# Reading a nanobody interface on an ArsR/SmtB transcription factor

The surface to be covered has three parts: a loop with an acidic side chain and a proline, a helix that shows mostly small residues before turning polar, and a nearby strand. It belongs to an ArsR/SmtB family transcription factor from Actinomycetes, of which the sequence here may be one domain. The binder is a nanobody.

Target: MDRSTAKIFEALGDPVRRFILELVAADEQPAGAVVAAVQQRAPISQPGVSQQRKVLRGAGLVSVRAEGPRRLVARDPPGVDAARA

Starting nanobody: QVQLQESGGGLVQAGGSLRLSCAASGRTSSIYKMGWFRQAPGKEREFVAAILWRYGYTKYVDSVKGRFTISRDNSKNTVYLEMNSLKPEDTAVYYCGATVRITGRSSFNRGYDYWGQGTQVTVSS

This is the structural model for those sequences.
Amino acid sequence: MDRSTAKIFEALGDPVRRFILELVAADEQPAGAVVAAVQQRAPISQPGVSQQRKVLRGAGLVSVRAEGPRRLVARDPPGVDAARA
Amino acid sequence: QVQLQESGGGLVQAGGSLRLSCAASGRTSSIYKMGWFRQAPGKEREFVAAILWRYGYTKYVDSVKGRFTISRDNSKNTVYLEMNSLKPEDTAVYYCGATVRITGRSSFNRGYDYWGQGTQVTVSS
């Protein structure tokens, strides 16, 4: 668990990444809606938001699934469960 | 800066249908999501359905899935709730809500900044 836990805490060290996780915690949302929500709160480009989401995904904290032409971002319970352990 | 007005409520027999409307005015370009809530006498307000304004993504409470449909008409800045197969348990005042400011607590059932005055729906046996 040590490497997985360290990766999770590193991913959560950024306020933008914490906001994304909170936003998708109860409900999955379209990737475009996540970008819009972050940009309301922070001066970050759309590619910058996508990079923050990829860090969260790499840490196992969010997942992305395709639904037709849209991508839905959700909290990843296995990764979140690992952080709580 | 956003005003919401519900309409379309009324009296209907069980098994019947109604279409509620929520017209938004003011600074409507700032709206992130809109939702429908309901409150029966002596009960807490309950989430019914929500739609992300620009993305069309929807969420429903389980008790209305398959019976209710939320939709948006961009040209009229209006959100609808099509209610089918109505039951006496659906009797309530229905409120429209809108979210403009997004926080980490802005899930589909939370974080609504603006509210309408409500429209009564009564479903008789």

Residues are numbered sequentially along each chain, without an antibody numbering scheme. All structures here are predictions, and every effect on binding is computed from them rather than measured.

At the start, the binder's CDR1 lies against target Q29 and A33. CDR2 reaches D27 and P30 in the target's loop, G32 and A33 in the helix, and R70 and L72 in the strand. CDR3 meets D27 and, along the helix, A37, Q40 and R41. Each variant is compared with the parent, meaning the best design so far.

## 1. Y32H

Binder Y32, in CDR1, hydrogen bonds to target Q29 and rests against A33. With histidine here, predicted binding is weaker, and the model finds no dependable placement for the nanobody. The smaller, more polar ring may cover the alanine less well. The parent keeps its tyrosine.

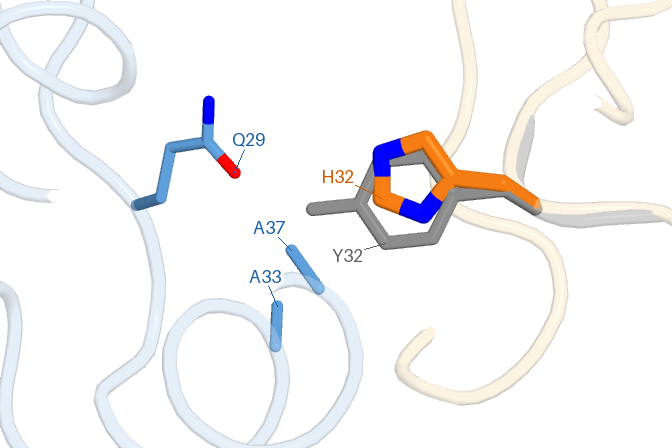
Y32H is overlaid on the parent's pose near target Q29, A33 and A37, with the old side chain in gray, the new one in orange and target residues in blue. Throughout, dashed lines are the polar contacts of just the one model drawn; the text goes by what most predictions agree on, which may be fewer bonds.

## 2. V100Y

Binder V100, in CDR3, hydrogen bonds to target Q40 through its backbone. The tyrosine variant ranks worse and is dropped. Its position on the target is uncertain, and the contacts do not explain why, since tyrosine offers the same backbone.

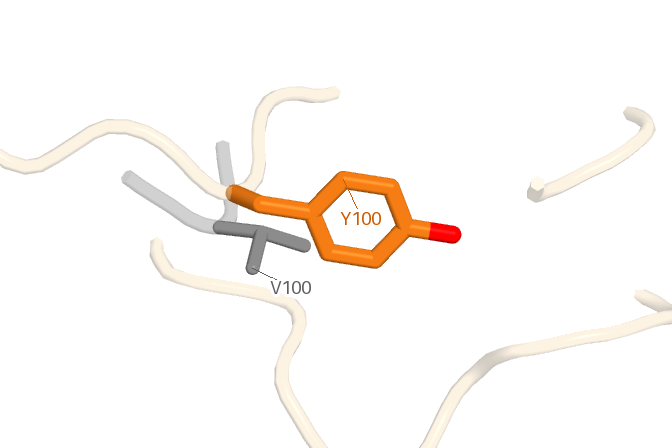
V100Y is shown with no target residue close enough to draw.

## 3. V100E

The same valine, whose only link is that backbone bond to Q40, now becomes a charged glutamate. Predicted affinity decreases, and again no reliable complex emerges. Perhaps valine helps hold CDR3 in shape, a job that two quite different replacements fail to do. V100 stays.

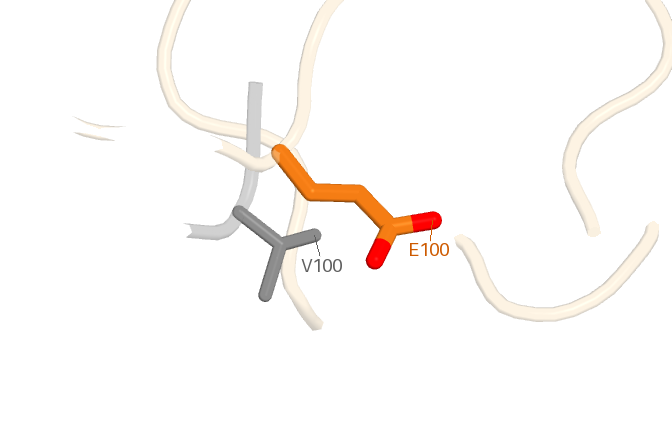
V100E appears alone, as no target residue lies near enough to be drawn.

## 4. F108W

Binder F108, in CDR3, lies against target D27 and also hydrogen bonds to it through the backbone. The tryptophan variant is less likely to bind, by the model, and is set aside. No arrangement is firm enough to show new contacts, but the larger ring may fit poorly beside the target's loop.

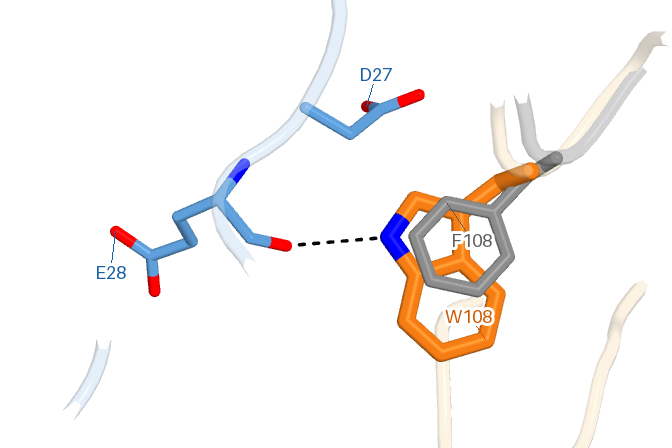
F108W is shown beside target D27 and E28.

## 5. G104A + R110G

Both mutations fall in CDR3. Binder G104 only grazes target F19, E22, L23 and R41, while R110 has no lasting contact. Predicted binding is essentially unchanged. A104 now leans on E22, and G110 remains unengaged. Either both changes matter little or their effects cancel, and neither is carried forward from this variant.

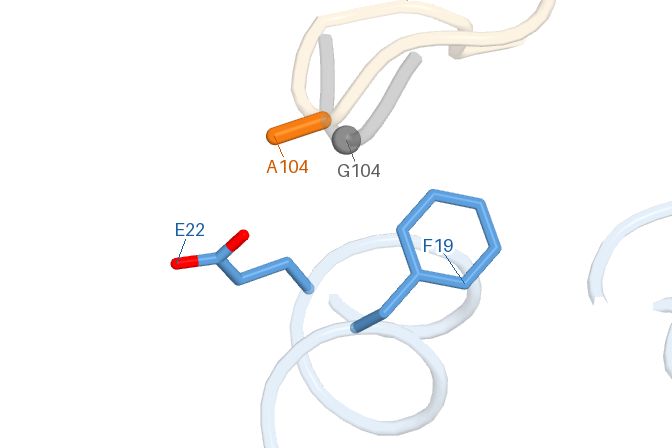
G104A is shown with target F19 and E22.

## 6. F108V

This mutation swaps the binder ring that lies on target D27 for a small, branched side chain. The variant is expected to be a weaker binder, and its docking is unresolved. With both a larger and a smaller residue faring worse, phenylalanine's particular size and shape seem to suit the site, and it is retained.

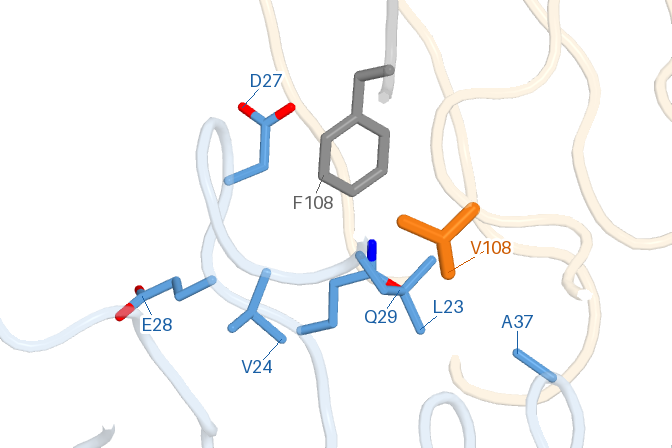
F108V is laid onto the parent's pose near target L23, D27, E28 and Q29.

## 7. I102T

Binder I102, in CDR3, sits against target A37 and Q40, and its backbone hydrogen bonds to Q40 and R41. Threonine lowers predicted affinity and leaves the binding geometry in doubt. It keeps isoleucine's branching but is shorter and polar, so the likely loss is nonpolar contact with the helix. Isoleucine remains.

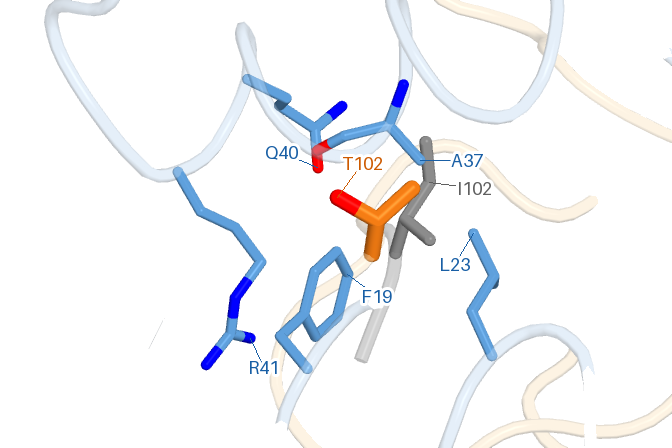
I102T is overlaid on the parent's pose, with target A37, Q40 and R41 among the residues drawn.

## 8. T103Y + S107R

Two small CDR3 residues are enlarged. Binder T103 brushes target F19, L23 and R41, and S107 skims A26 and D27. The pair ranks worse and is discarded. The model cannot place this variant with confidence. Crowding is plausible, but the blame cannot be assigned to either mutation.

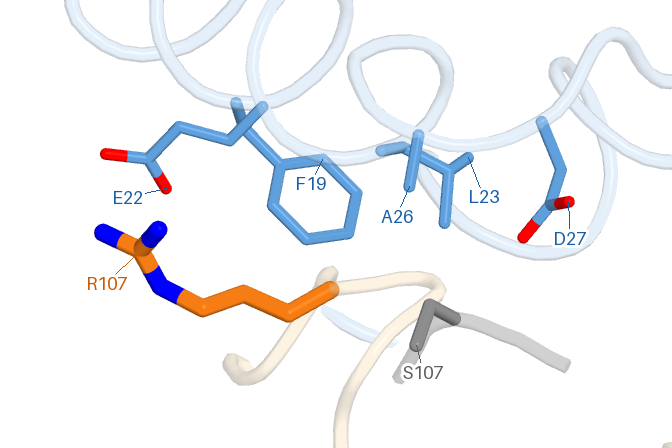
S107R is laid onto the parent's pose near target E22, L23, A26 and D27.

## 9. Y55W

Binder Y55, in CDR2, covers target G32 and A33 and hydrogen bonds to the backbone of G32. Its own backbone bonds to R70. With tryptophan, predicted binding is far stronger, and this variant becomes the parent.

W55 gives up the bond to G32, keeps the one to R70, and spreads across G32, A33 and A36. Glycine and alanine leave a low, largely nonpolar face on a helix. A broad ring can lie close to such a face, and the extra coverage probably outweighs the lost hydrogen bond.

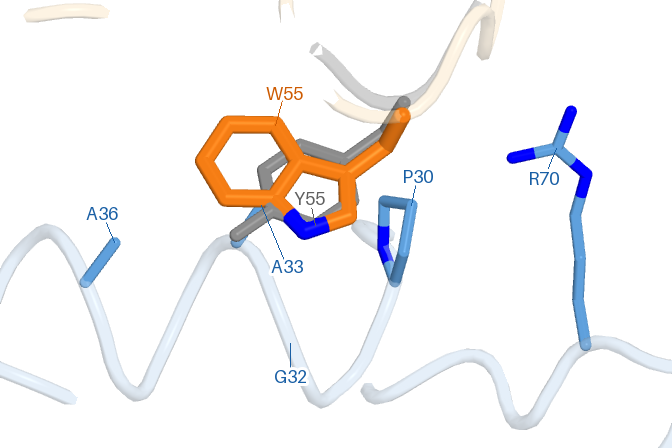
Y55W is shown with target P30, G32, A33, A36 and R70.

## 10. V100T

In the new parent, binder V100 still makes its backbone bond to target Q40. Threonine has nearly the same shape, with a hydroxyl in place of a methyl. Predicted affinity falls sharply, no trustworthy complex is found, and valine is kept. Target contacts explain none of the three results here. They would all fit a need for a compact, nonpolar side chain within the nanobody itself.

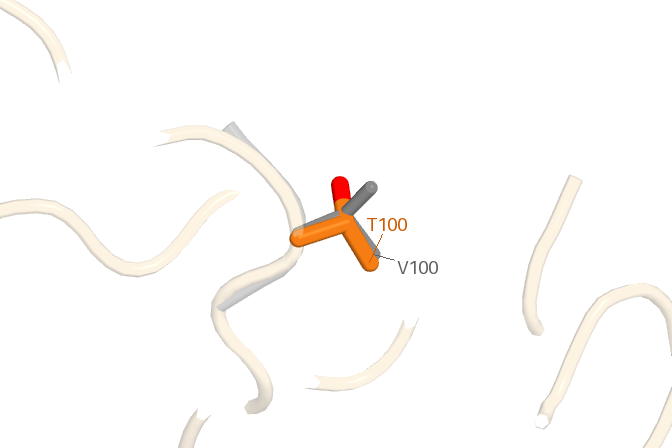
V100T is overlaid on the parent's pose, with no target residue close enough to draw.

## 11. F108V

Valine again replaces binder F108, which still rests on target D27 and bonds to it through the backbone, this time with W55 present. The variant ranks far worse and has no settled position on the target. The improvement in CDR2 apparently cannot make up for losing this ring, so F108 stays.

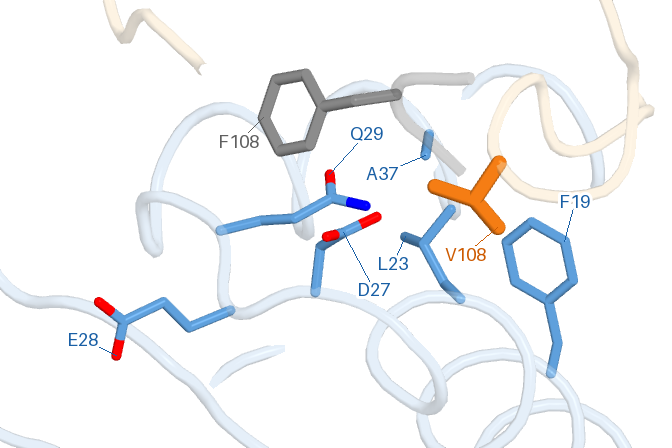
F108V is laid onto the W55 parent's pose near target L23, D27, E28 and Q29.

## 12. L52I

Binder L52, in CDR2, sits against target P30. Its isomer isoleucine makes the nanobody much less likely to bind, by the model, and the docking becomes uncertain. The two residues are similarly hydrophobic, so shape is the probable cause: branching next to the backbone may spoil the fit to the proline. Leucine is retained.

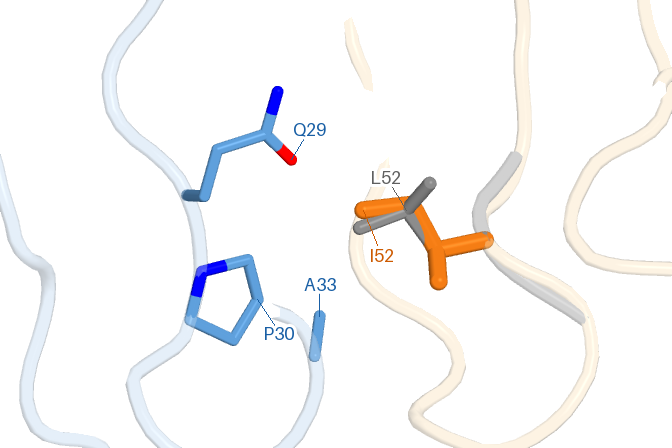
L52I is shown near target Q29, P30 and A33.

## 13. G104A + S106L

In CDR3, binder G104 lightly touches target F19, E22 and L23, and S106 makes only glancing contact with L23 and Q29. Predicted affinity increases, and both mutations pass into the parent.

A104 merely brushes L23. L106 nestles against L23, Q29 and A37, forms a backbone-to-backbone hydrogen bond with L23, and bonds to Q29 through its backbone. Elsewhere, binder R105 gains a salt bridge to target E22 and contact with A26, and binder F108 reaches Q29. The hydrogen bonds from binder Y32 to Q29 and from F108 to D27 are lost.

Leucine plausibly fills a nonpolar space that serine left open. However, neither mutation is tested alone, so the credit belongs to the pair.

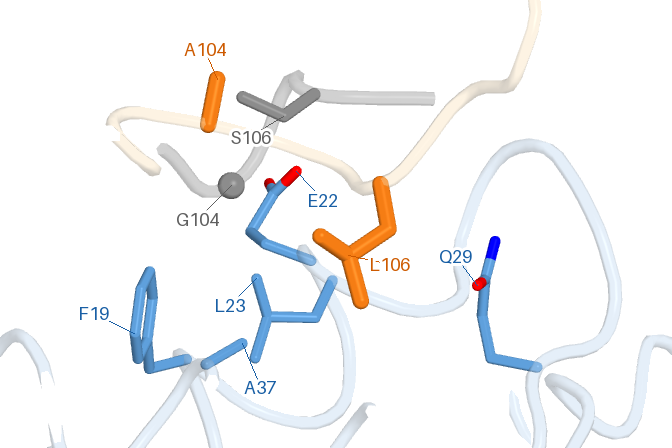
S106L + G104A is shown with target F19, E22, L23, Q29 and A37.

## 14. Y32W

Binder Y32 now lies on target A33 and A37 and hydrogen bonds to the backbone of A33. The tryptophan variant is expected to be a stronger binder and takes over as parent.

W32 loses that bond but covers A33, A36 and A37. Binder F108 regains its backbone bond to target D27, while binder V100 and I102 lose theirs to Q40, and L106 leaves A37. As at position 55, a wider ring on the small helix residues seems worth more than a hydrogen bond. This also fits the earlier result with the smaller histidine.

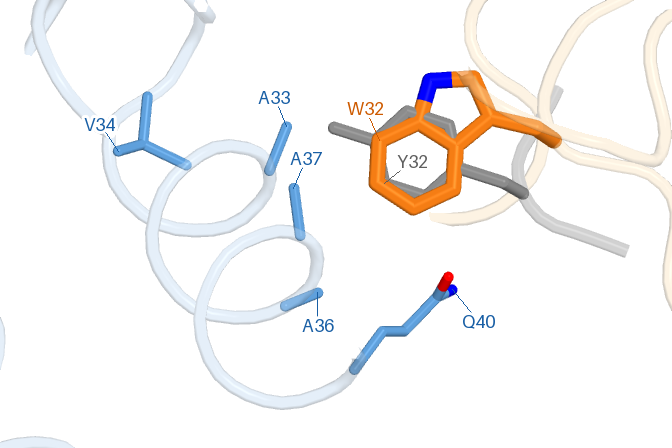
Y32W is shown with target A33, V34, A36, A37 and Q40.

## 15. K59T

Binder K59, in CDR2, forms a salt bridge with target D27. Predicted binding weakens with threonine, so lysine stays. T59 makes no persistent target contact, and binder F108 loses touch with Q29. A short, neutral side chain lacks both the reach and the charge to pair with the aspartate, which likely accounts for the decline.

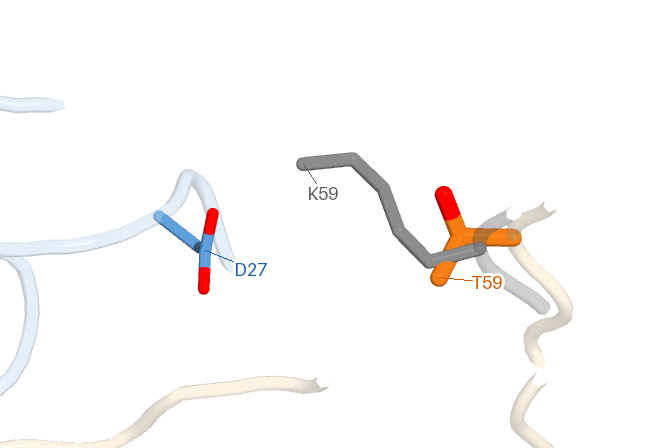
K59T is shown with target D27.

## 16. L106I

Binder L106 lies against target L23 and Q29, with backbone hydrogen bonds to both. The isoleucine variant ranks worse and is not adopted. I106 still touches L23 and bonds to Q29, but it loses the backbone bond with L23 and the packing against Q29. Binder R105 also loses a contact with target A25. The shifted branch probably keeps this stretch of CDR3 from seating as closely.

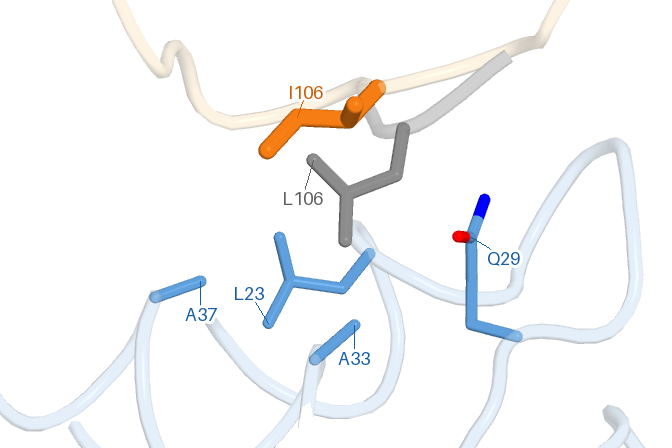
L106I is shown with target L23, Q29, A33 and A37.

## What this target wants from a binder

The best design is variant 14, carrying Y32W + Y55W + G104A + S106L. It ranks far better than the starting nanobody, and its interface is predicted with confidence.

Final nanobody: QVQLQESGGGLVQAGGSLRLSCAASGRTSSIWKMGWFRQAPGKEREFVAAILWRWGYTKYVDSVKGRFTISRDNSKNTVYLEMNSLKPEDTAVYYCGATVRITARLSFNRGYDYWGQGTQVTVSS

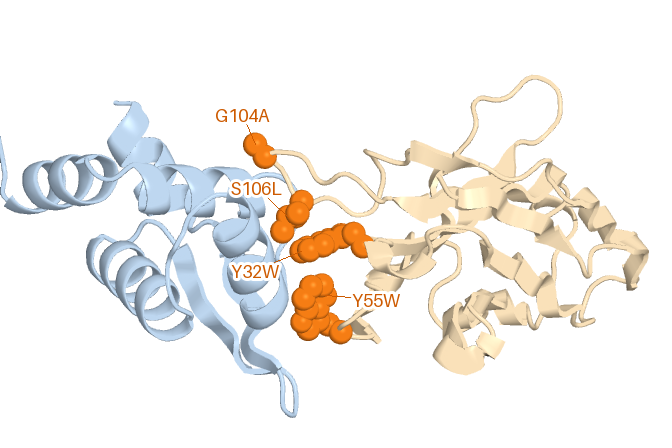
The whole final complex shows the target in pale blue and the binder in pale orange, with side chains that differ from the start as orange spheres.

The predictions favor broad aromatic rings over the target's G32, A33, A36 and A37, supplied by tryptophans at binder positions 32 and 55. They favor nonpolar side chains of specific shape around that patch: binder L52 on target P30, I102 on A37 and Q40, L106 on L23 and Q29, and F108 on D27 and Q29.

Positive charges meet the target's acidic residues, binder K59 pairing with D27 and R105 with E22, though only the lysine is tested by mutation. Also untested is binder Y57, which hydrogen bonds to target E28 and lies against P30, R70 and L72. The backbones of binder A104 and L106 hold target L23.

The predictions argue against histidine at binder position 32, isoleucine at 52 or 106, threonine at 59 or 102, and valine or tryptophan at 108. They also favor leaving V100 alone, although it makes no steady target contact in the final model.